# A helical minibinder against a DUF1566 domain

The target, from a DUF1566 domain-containing protein of Burkholderiales: MTEEAIVAQGAPEAKAQFLAQILREGELYAGLLLGKNGAPDIHLVLLPAKAEKLTWDQAKKFAADAGGELPTRREQSLLFANLKDEFEPYWHWSGEQHASYPSNAWGQYFYDGDQVYSHKSNEGRVRVVRRLIIQ

The starting minibinder, 76 residues long: MLEELKRQIKNAKTKEEFKALIEELSYVKKEFGSIPSKKEKEPYEILLEATYMRAVNKYLELTGEQKALGSIFDDN

Predicted complex (target, then binder):
């Protein structure tokens, strides 16, 4: 590609080159998540691994085995906004234990983005993310 | 029916009101499993489950109980 052709392609082509550098096979870019309370900003990446009918502890292990983690609730909101169609419309576990009710953990329905918590022994669907910290 | 239940959950203020709503939603939720059914859930079934879980969440928040879902209905 000539230098002139590169300049003519602009910002959309730069984004595609960035994503090609950071995404592994089958992964999807979910977006930028701005850090809060001194936390760094991140690029959120959705992994292709998925599972059904897992308890919360099983879901956490599945995510770790796939090379990632369960999303936070903020990350689930970003996934809903940007990648909703990549999810079955059912309830998916988050990585967040409920602060006041520790027998429960949070999750999200991907049909409408509603976030509710459920007892950790119940079963839910699982999708996995990884985070690229922006320095 | 579902919209009315969502409205009732939004407006309910006592644990007795939430408990009654949870019981009503529980009956409807159980009937899904009793009917010869599709393998995939219809949108109204998904929304009903979400509404049920929302009611349970509000009940727990109001009462401070940390029991498993089934034990919410125990009289022990």
């Amino acid at each position: 590609m000539t230098e002139e052709a590169i300049v003519a392609q602009g910002a959309p082509e730069a984004k595609a080159q960035f994503l090609a550098q950071i995404l592994r096979e089958g992964e999807l870019y979910a977006g930028l998540l701005l850090g809060k309370n001194g936390a760094p900003d991140i690029h959120l990446v959705l992994l292709p691994a998925k599972a059904e009918k897992l308890t919360w502890d099983q879901a956490k292990k599945f995510a770790a085995d796939a090379g990632g983690e369960l999303p936070t609730r903020r990350e689930q909101s970003l996934l809903f906004a940007n990648l909703k169609d990549e999810f079955e419309p059912y309830w998916h576990w988050s990585g967040e234990q409920h602060a006041s009710y520790p027998s429960n953990a949070w999750g999200q329905y991907f049909y409408d983005g509603d976030q509710v918590y459920s007892h950790k022994s119940n079963e839910g669907r699982v999708r996995v993310v990884r985070r690229l910290i922006i320095q | 029916m579902l919209e009315e239940l969502k409205r009732q959950i939004k407006n309910a203020k006592t644990k007795e009101e939430f408990k009654a709503l949870i019981e009503e939603l529980s009956y409807v939720k159980k009937e899904f499993g009793s009917i010869p059914s599709k393998k995939e859930k219809e949108p109204y079934e998904i929304l009903l489950e979400a509404t049920y879980m929302r009611a349970v969440n509000k009940y727990l928040e109001l009462t401070g109980e940390q029991k498993a879902l089934g034990s919410i209905f125990d009289d022990n």

The site was a tyrosine-rich surface of strands (Y109, D114, V116, Y117, S118, H119) and loops (P89, Y90, Y101, Y111), across which the binder laid helix 3. Residues numbered above 76 belong to the target, and the rest to the binder unless marked otherwise.

Each variant was built on and compared with the best design so far, called the template. All structures and outcomes were predicted by modelling, and none was checked by experiment.

## Helix 3 across the strands and loops

The first variant combined I46W, E49A and E61Y. I46 had nestled among target P89, Y90, Y109 and Y111, E49 had rested on Y109, and E61 had touched Y101 and hydrogen-bonded to Y117. The variant greatly underperformed the starting design in silico and could not be placed reliably. Tryptophan may have crowded the tyrosines, though no change was tested alone.

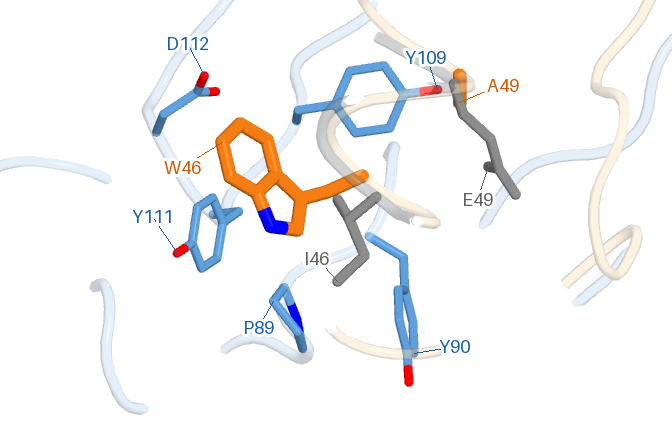
I46W and E49A in the template's pose near target P89, Y90, Y109 and Y111, with old side chains gray, new ones orange and target residues blue. Each close-up shows one of several predicted models, with close polar atoms joined by dashes; a bond that most other predictions lack is treated as absent in the text.

R54E and L60I came next. R54 had formed a salt bridge with target D114, bonded to the Q115 backbone and leaned on V116, while the L60 backbone had bonded to Y101. This pair also underperformed badly, with no dependable pose. Repulsion between E54 and D114 was a likely cause.

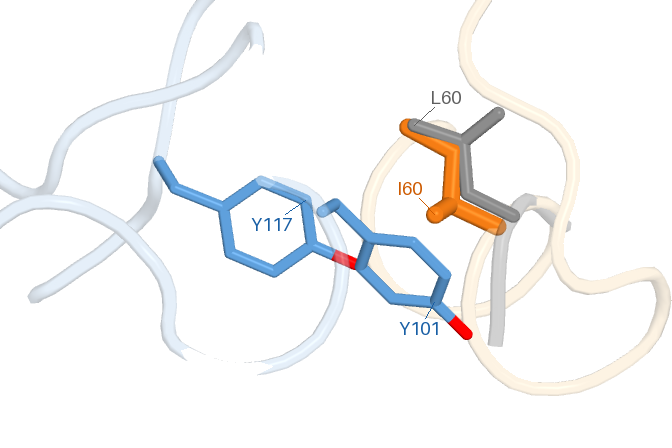
L60I in the template's pose, beside target Y101 and Y117.

N57F replaced an asparagine that lay against target Y117 and hydrogen-bonded with it, including to its backbone. The variant fell far below the template, and its placement was uncertain. A phenyl ring cannot hydrogen-bond as an amide does, so the helix probably lost an anchor to the strand.

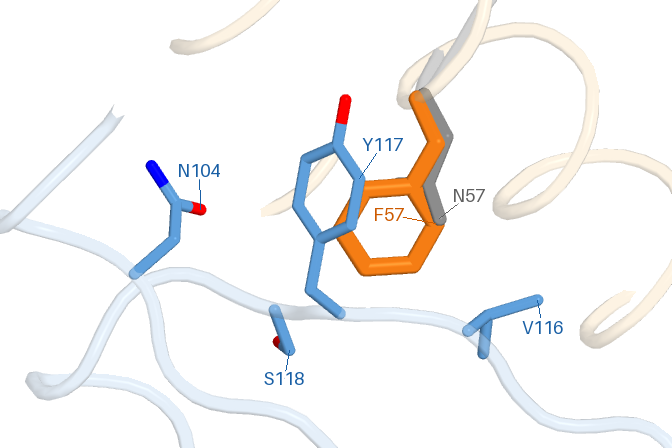
N57F in the template's pose, near target N104, V116, Y117 and S118.

Another variant carried N11Q, R54K and L60I. N11, in helix 1, had no lasting target contact; R54 had engaged D114, Q115 and V116, and L60 had engaged Y101. It strongly outperformed the starting design in silico and became the template.

K54 kept the D114 salt bridge and the V116 contact, I60 settled against Y101 and Y117, and Q11 stayed off the interface. Binder E42 gained a hydrogen bond to Y90 as K41 stopped leaning on that ring, and Q66 reached target S103. Keeping a positive charge opposite D114 plausibly distinguished this variant from the R54E pair, but the gain could not be assigned to one change.

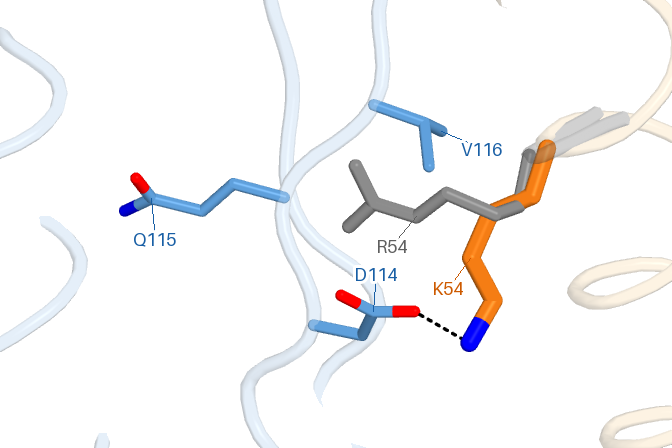
R54K beside target D114, Q115 and V116.

## The loop at Q66 and the face of helix 3

K6H was paired with Q66Y. K6 had made no steady contact, whereas Q66 had touched target Y101 and hydrogen-bonded to the side chain and backbone of S103. The result was a large underperformance. The binder adopted a different pose, with Y66 against target A14, K15, F18, Y29 and H43, suggesting that glutamine had helped hold the original one.

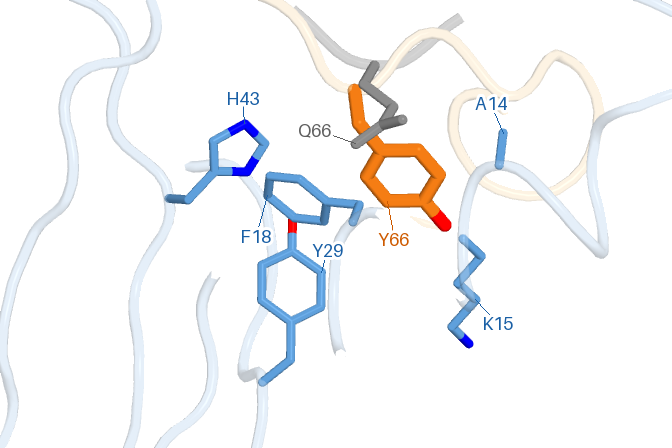
Q66Y with target A14, K15, F18, Y29 and H43.

E49F and I60Q altered the glutamate resting on target Y109 and the isoleucine against Y101 and Y117. This variant underperformed by a wide margin. F49 only grazed Y109, and Q60 only brushed Y101, N104 and Y117. Polar glutamine may have covered the rings poorly, although F49 could share the blame.

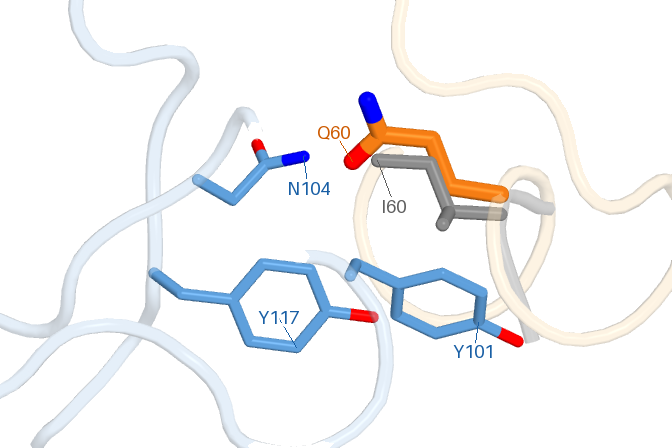
I60Q near target Y101, N104 and Y117.

K54N and E61K replaced the lysine paired with target D114 and the glutamate bonded to Y117. In silico the variant did much worse, yielding no trustworthy complex. Asparagine cannot form the salt bridge and lysine cannot accept a hydrogen bond from tyrosine, so either change could have mattered.

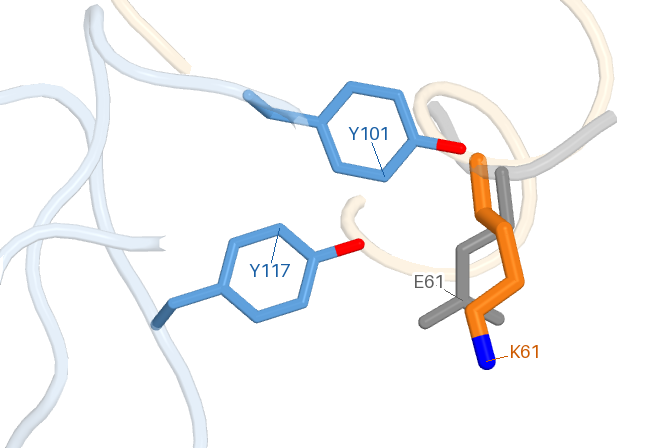
E61K in the template's pose, beside target Y101 and Y117.

A50F enlarged the alanine lying against target Y109. It underperformed the template. F50 touched Y109 and D114, but K54 lost its salt bridge and M53 lost contact with S118. The ring probably intruded where a small residue had let the helix sit close.

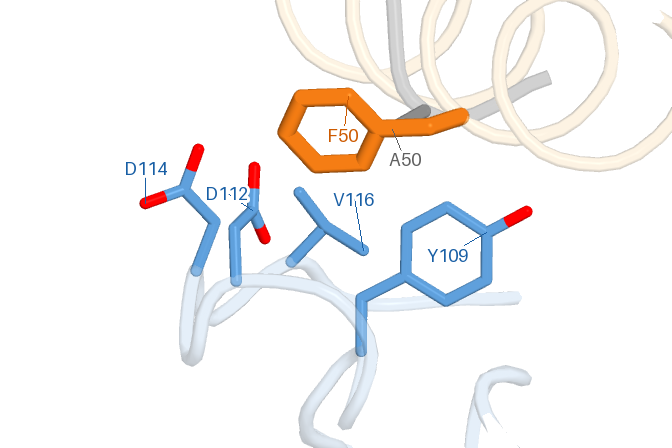
A50F among target Y109, D112, D114 and V116.

N57Y and Q66T exchanged the amides bonded to target Y117 and S103, respectively. The pair underperformed severely, leaving the pose unresolved. As with N57F, an aromatic ring seemed a poor substitute for asparagine, though T66 may have contributed.

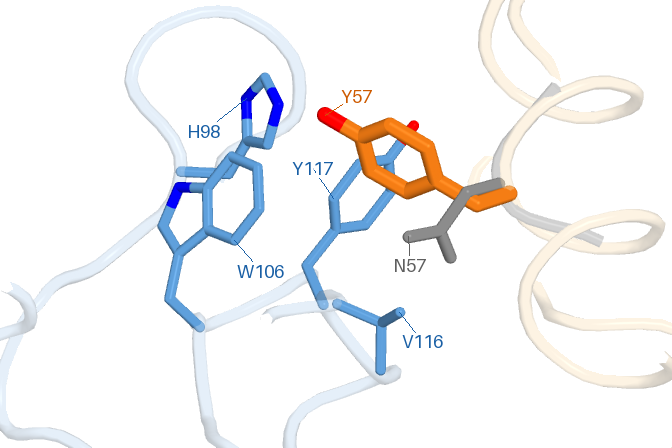
N57Y in the template's pose, near target H98, W106, V116 and Y117.

E42M was combined with N57E. E42 had touched and hydrogen-bonded to target Y90, close to the like charge of E88, and N57 had held Y117. Again the variant greatly underperformed, without a credible placement. Any relief of charge repulsion was apparently outweighed, perhaps by lost hydrogen bonds.

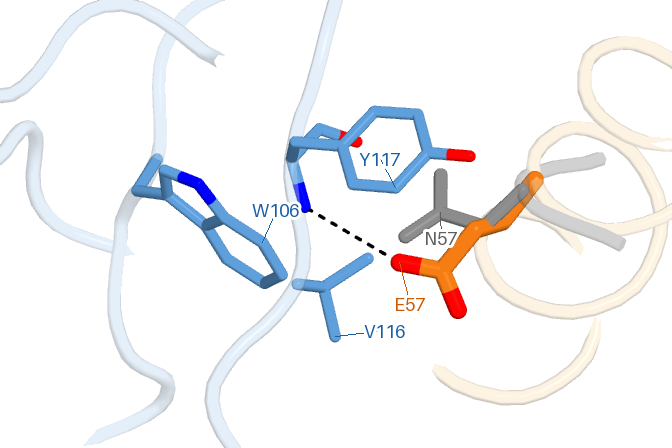
N57E near target W106, V116 and Y117.

## The tyrosines at either end of helix 3

E42M, P43Y and I46F changed the start of the helix, where E42 had met target Y90, P43 had met Y111, and I46 had touched both along with P89 and Y109. The trio underperformed in silico. Y43 retained Y111, but M42 hardly reached the target, F46 traded P89 and Y90 for D112, and L47 lost Y111. A looser fit against the Y90 loop may explain the decline.

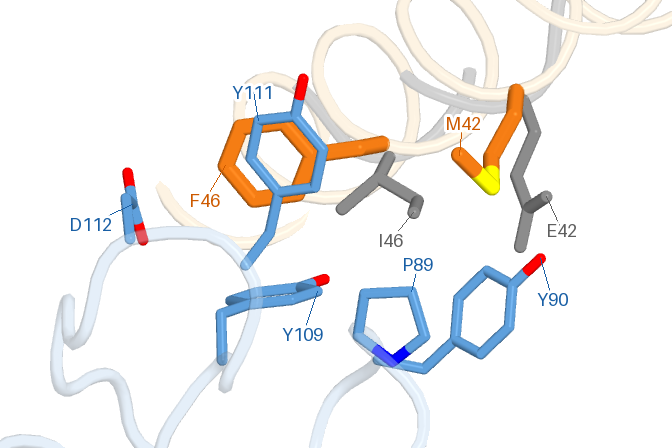
I46F and E42M with target P89, Y90, Y109, Y111 and D112.

E49L, I60F and Q66H were made together. E49 had contacted target Y109, I60 had covered Y101 and Y117, and Q66 had met Y101 and S103. A steep underperformance followed. With no reliable pose, the cause remained open, though bulkier rings near Y101 were one possibility.

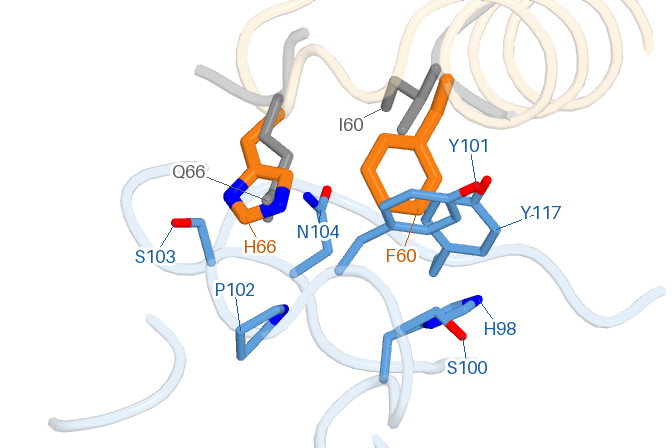
Q66H and I60F in the template's pose, near target Y101, S103, N104 and Y117.

N57D swapped the amide bonded to target Y117 for a carboxylate of nearly the same shape. It underperformed heavily, and the binder found no convincing position. Size alone therefore seemed insufficient: aspartate adds a charge and lacks the side-chain NH₂ that can donate to a backbone carbonyl.

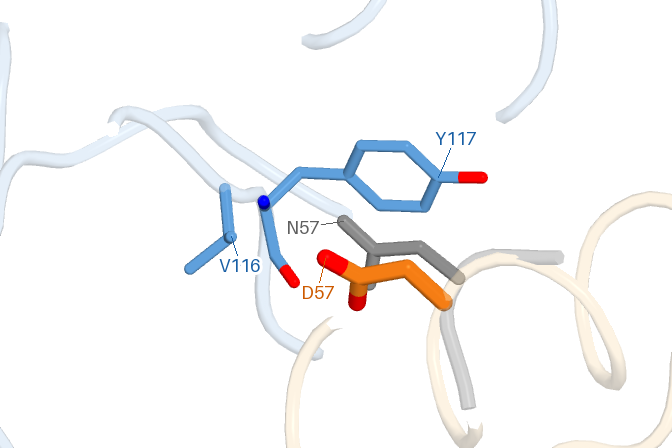
N57D in the template's pose, beside target V116 and Y117.

I46F, K54R and D74Y altered the isoleucine among the target tyrosines, the lysine on D114 and V116, and a loop residue without a steady partner. The template outperformed this variant. F46 lost Y109, R54 kept the salt bridge but not V116, and Y74 stayed unengaged. In both variants containing it, F46 missed part of the patch that isoleucine covered, hinting at a poorer shape match.

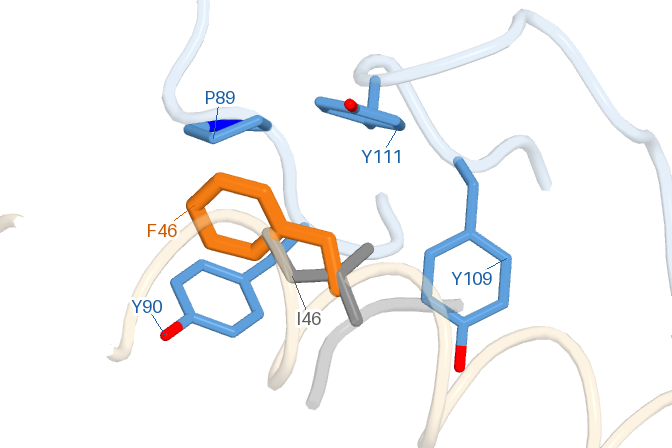
I46F among target P89, Y90, Y109 and Y111.

L47I and E61Q modified the leucine on target Y111 and the glutamate on Y101 and Y117. This pair underperformed in silico. I47 kept Y111, Q61 kept Y101, and E49 gained a hydrogen bond to Y109. The bond from position 61 to Y117 disappeared, however, which may have been the greater cost.

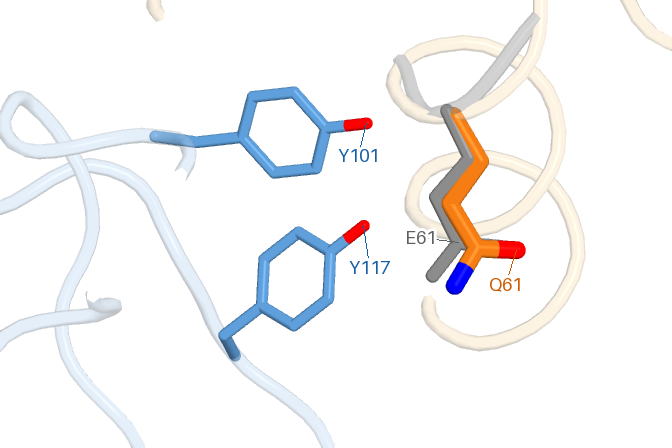
E61Q beside target Y101 and Y117.

## The supporting scaffold and the Y101 edge

K15L in binder helix 2 and P36M in a binder loop replaced residues with no persistent target contact. The variant outperformed the template by a large margin in silico, and both changes were carried forward. Neither new residue engaged the target, but K6 now reached Y111 and E49 hydrogen-bonded to Y109. The contacts did not clearly explain the gain; a shift in helix packing was one possibility.

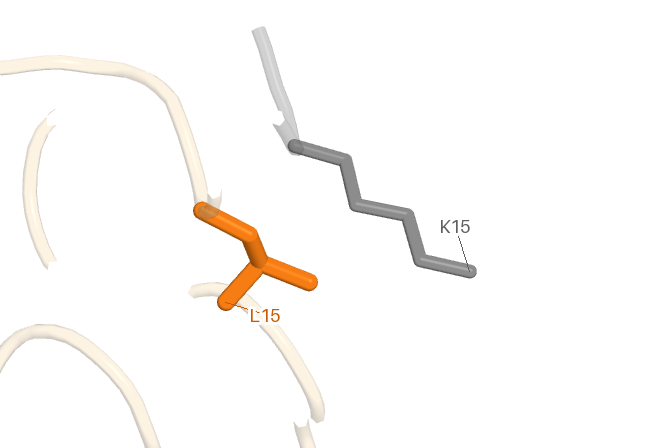
K15L, with no target residue close enough to be drawn.

A50E, E61K and Q66K followed. In this template A50 had sat on target Y109 with a backbone hydrogen bond, E61 had only skimmed Y101 and Y117, and Q66 had engaged Y101, S103 and N104. The variant underperformed drastically and lacked a well-defined pose. Forcing a charge into the close fit at position 50 was one plausible cause among several.

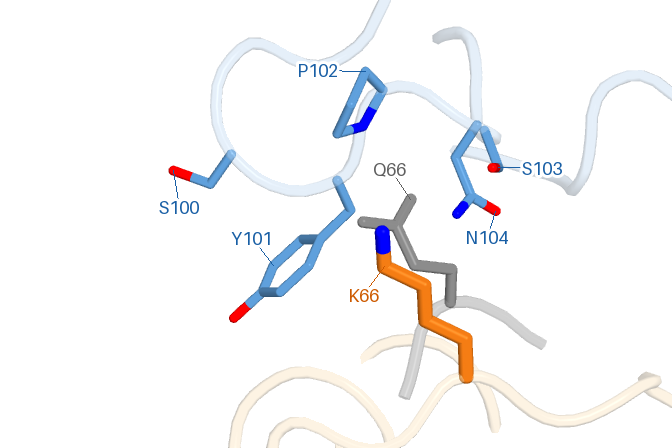
Q66K in the template's pose, near target Y101, S103 and N104.

I60L restored the starting residue where isoleucine had touched target Y101 and Y117. It outperformed the template in silico and replaced it. L60 lay against Y101 alone, binder K10 gained contact with D114, and E49 no longer rested on Y109, though their hydrogen bond remained. Leucine may have let the binder settle slightly differently, and the result cast doubt on I60 as the source of the earlier gain.

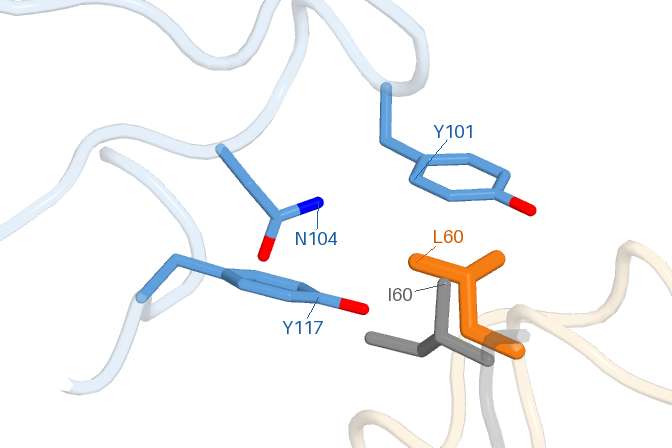
I60L near target Y101, N104 and Y117.

## The whole interface

The best design was this last variant, which differed from the start by N11Q, K15L, P36M and R54K. It far outperformed the start in silico, with a confidently predicted interface.

Its sequence: MLEELKRQIKQAKTLEEFKALIEELSYVKKEFGSIMSKKEKEPYEILLEATYMKAVNKYLELTGEQKALGSIFDDN

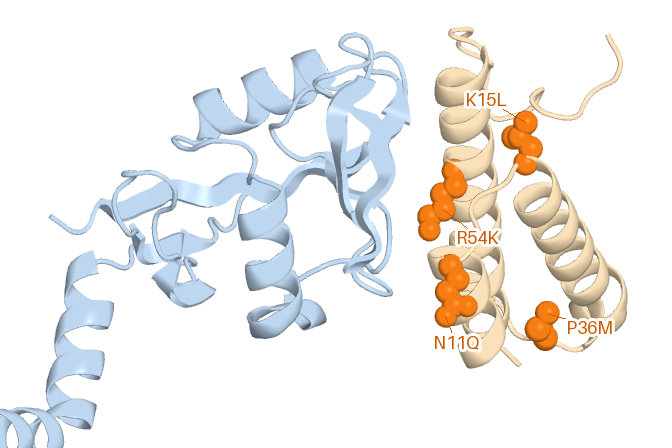
The final complex, with the target pale blue, the binder pale orange and side chains that differ from the start as orange spheres.

The predictions favored a helix that covered the target's tyrosines with modest nonpolar side chains and was pinned by polar contacts. The clearest preference was asparagine at 57, bonded to the Y117 backbone. Position 54 favored a positive charge opposite D114, with lysine in the best design, and position 50 favored small alanine against Y109.

P43, I46 and L47 covered the patch around target Y111, M53 spanned W91, Y109, V116 and S118, and leucine was preferred to isoleucine at 60 beside Y101. E42, E49 and E61 hydrogen-bonded to Y90, Y109 and Y117, respectively, Q66 bonded to N104, and K6 and K10 brought helix 1 against Y111, D112 and D114. Most of these residues were changed only in combination or not at all, so their individual importance was less certain.

The predictions disfavored replacing N57, even with aspartate, and variants that removed the positive charge at 54, replaced E61 or Q66, or added aromatic bulk to the contact face. They also suggested that positions away from the interface, such as binder 15 and 36, were worth exploring.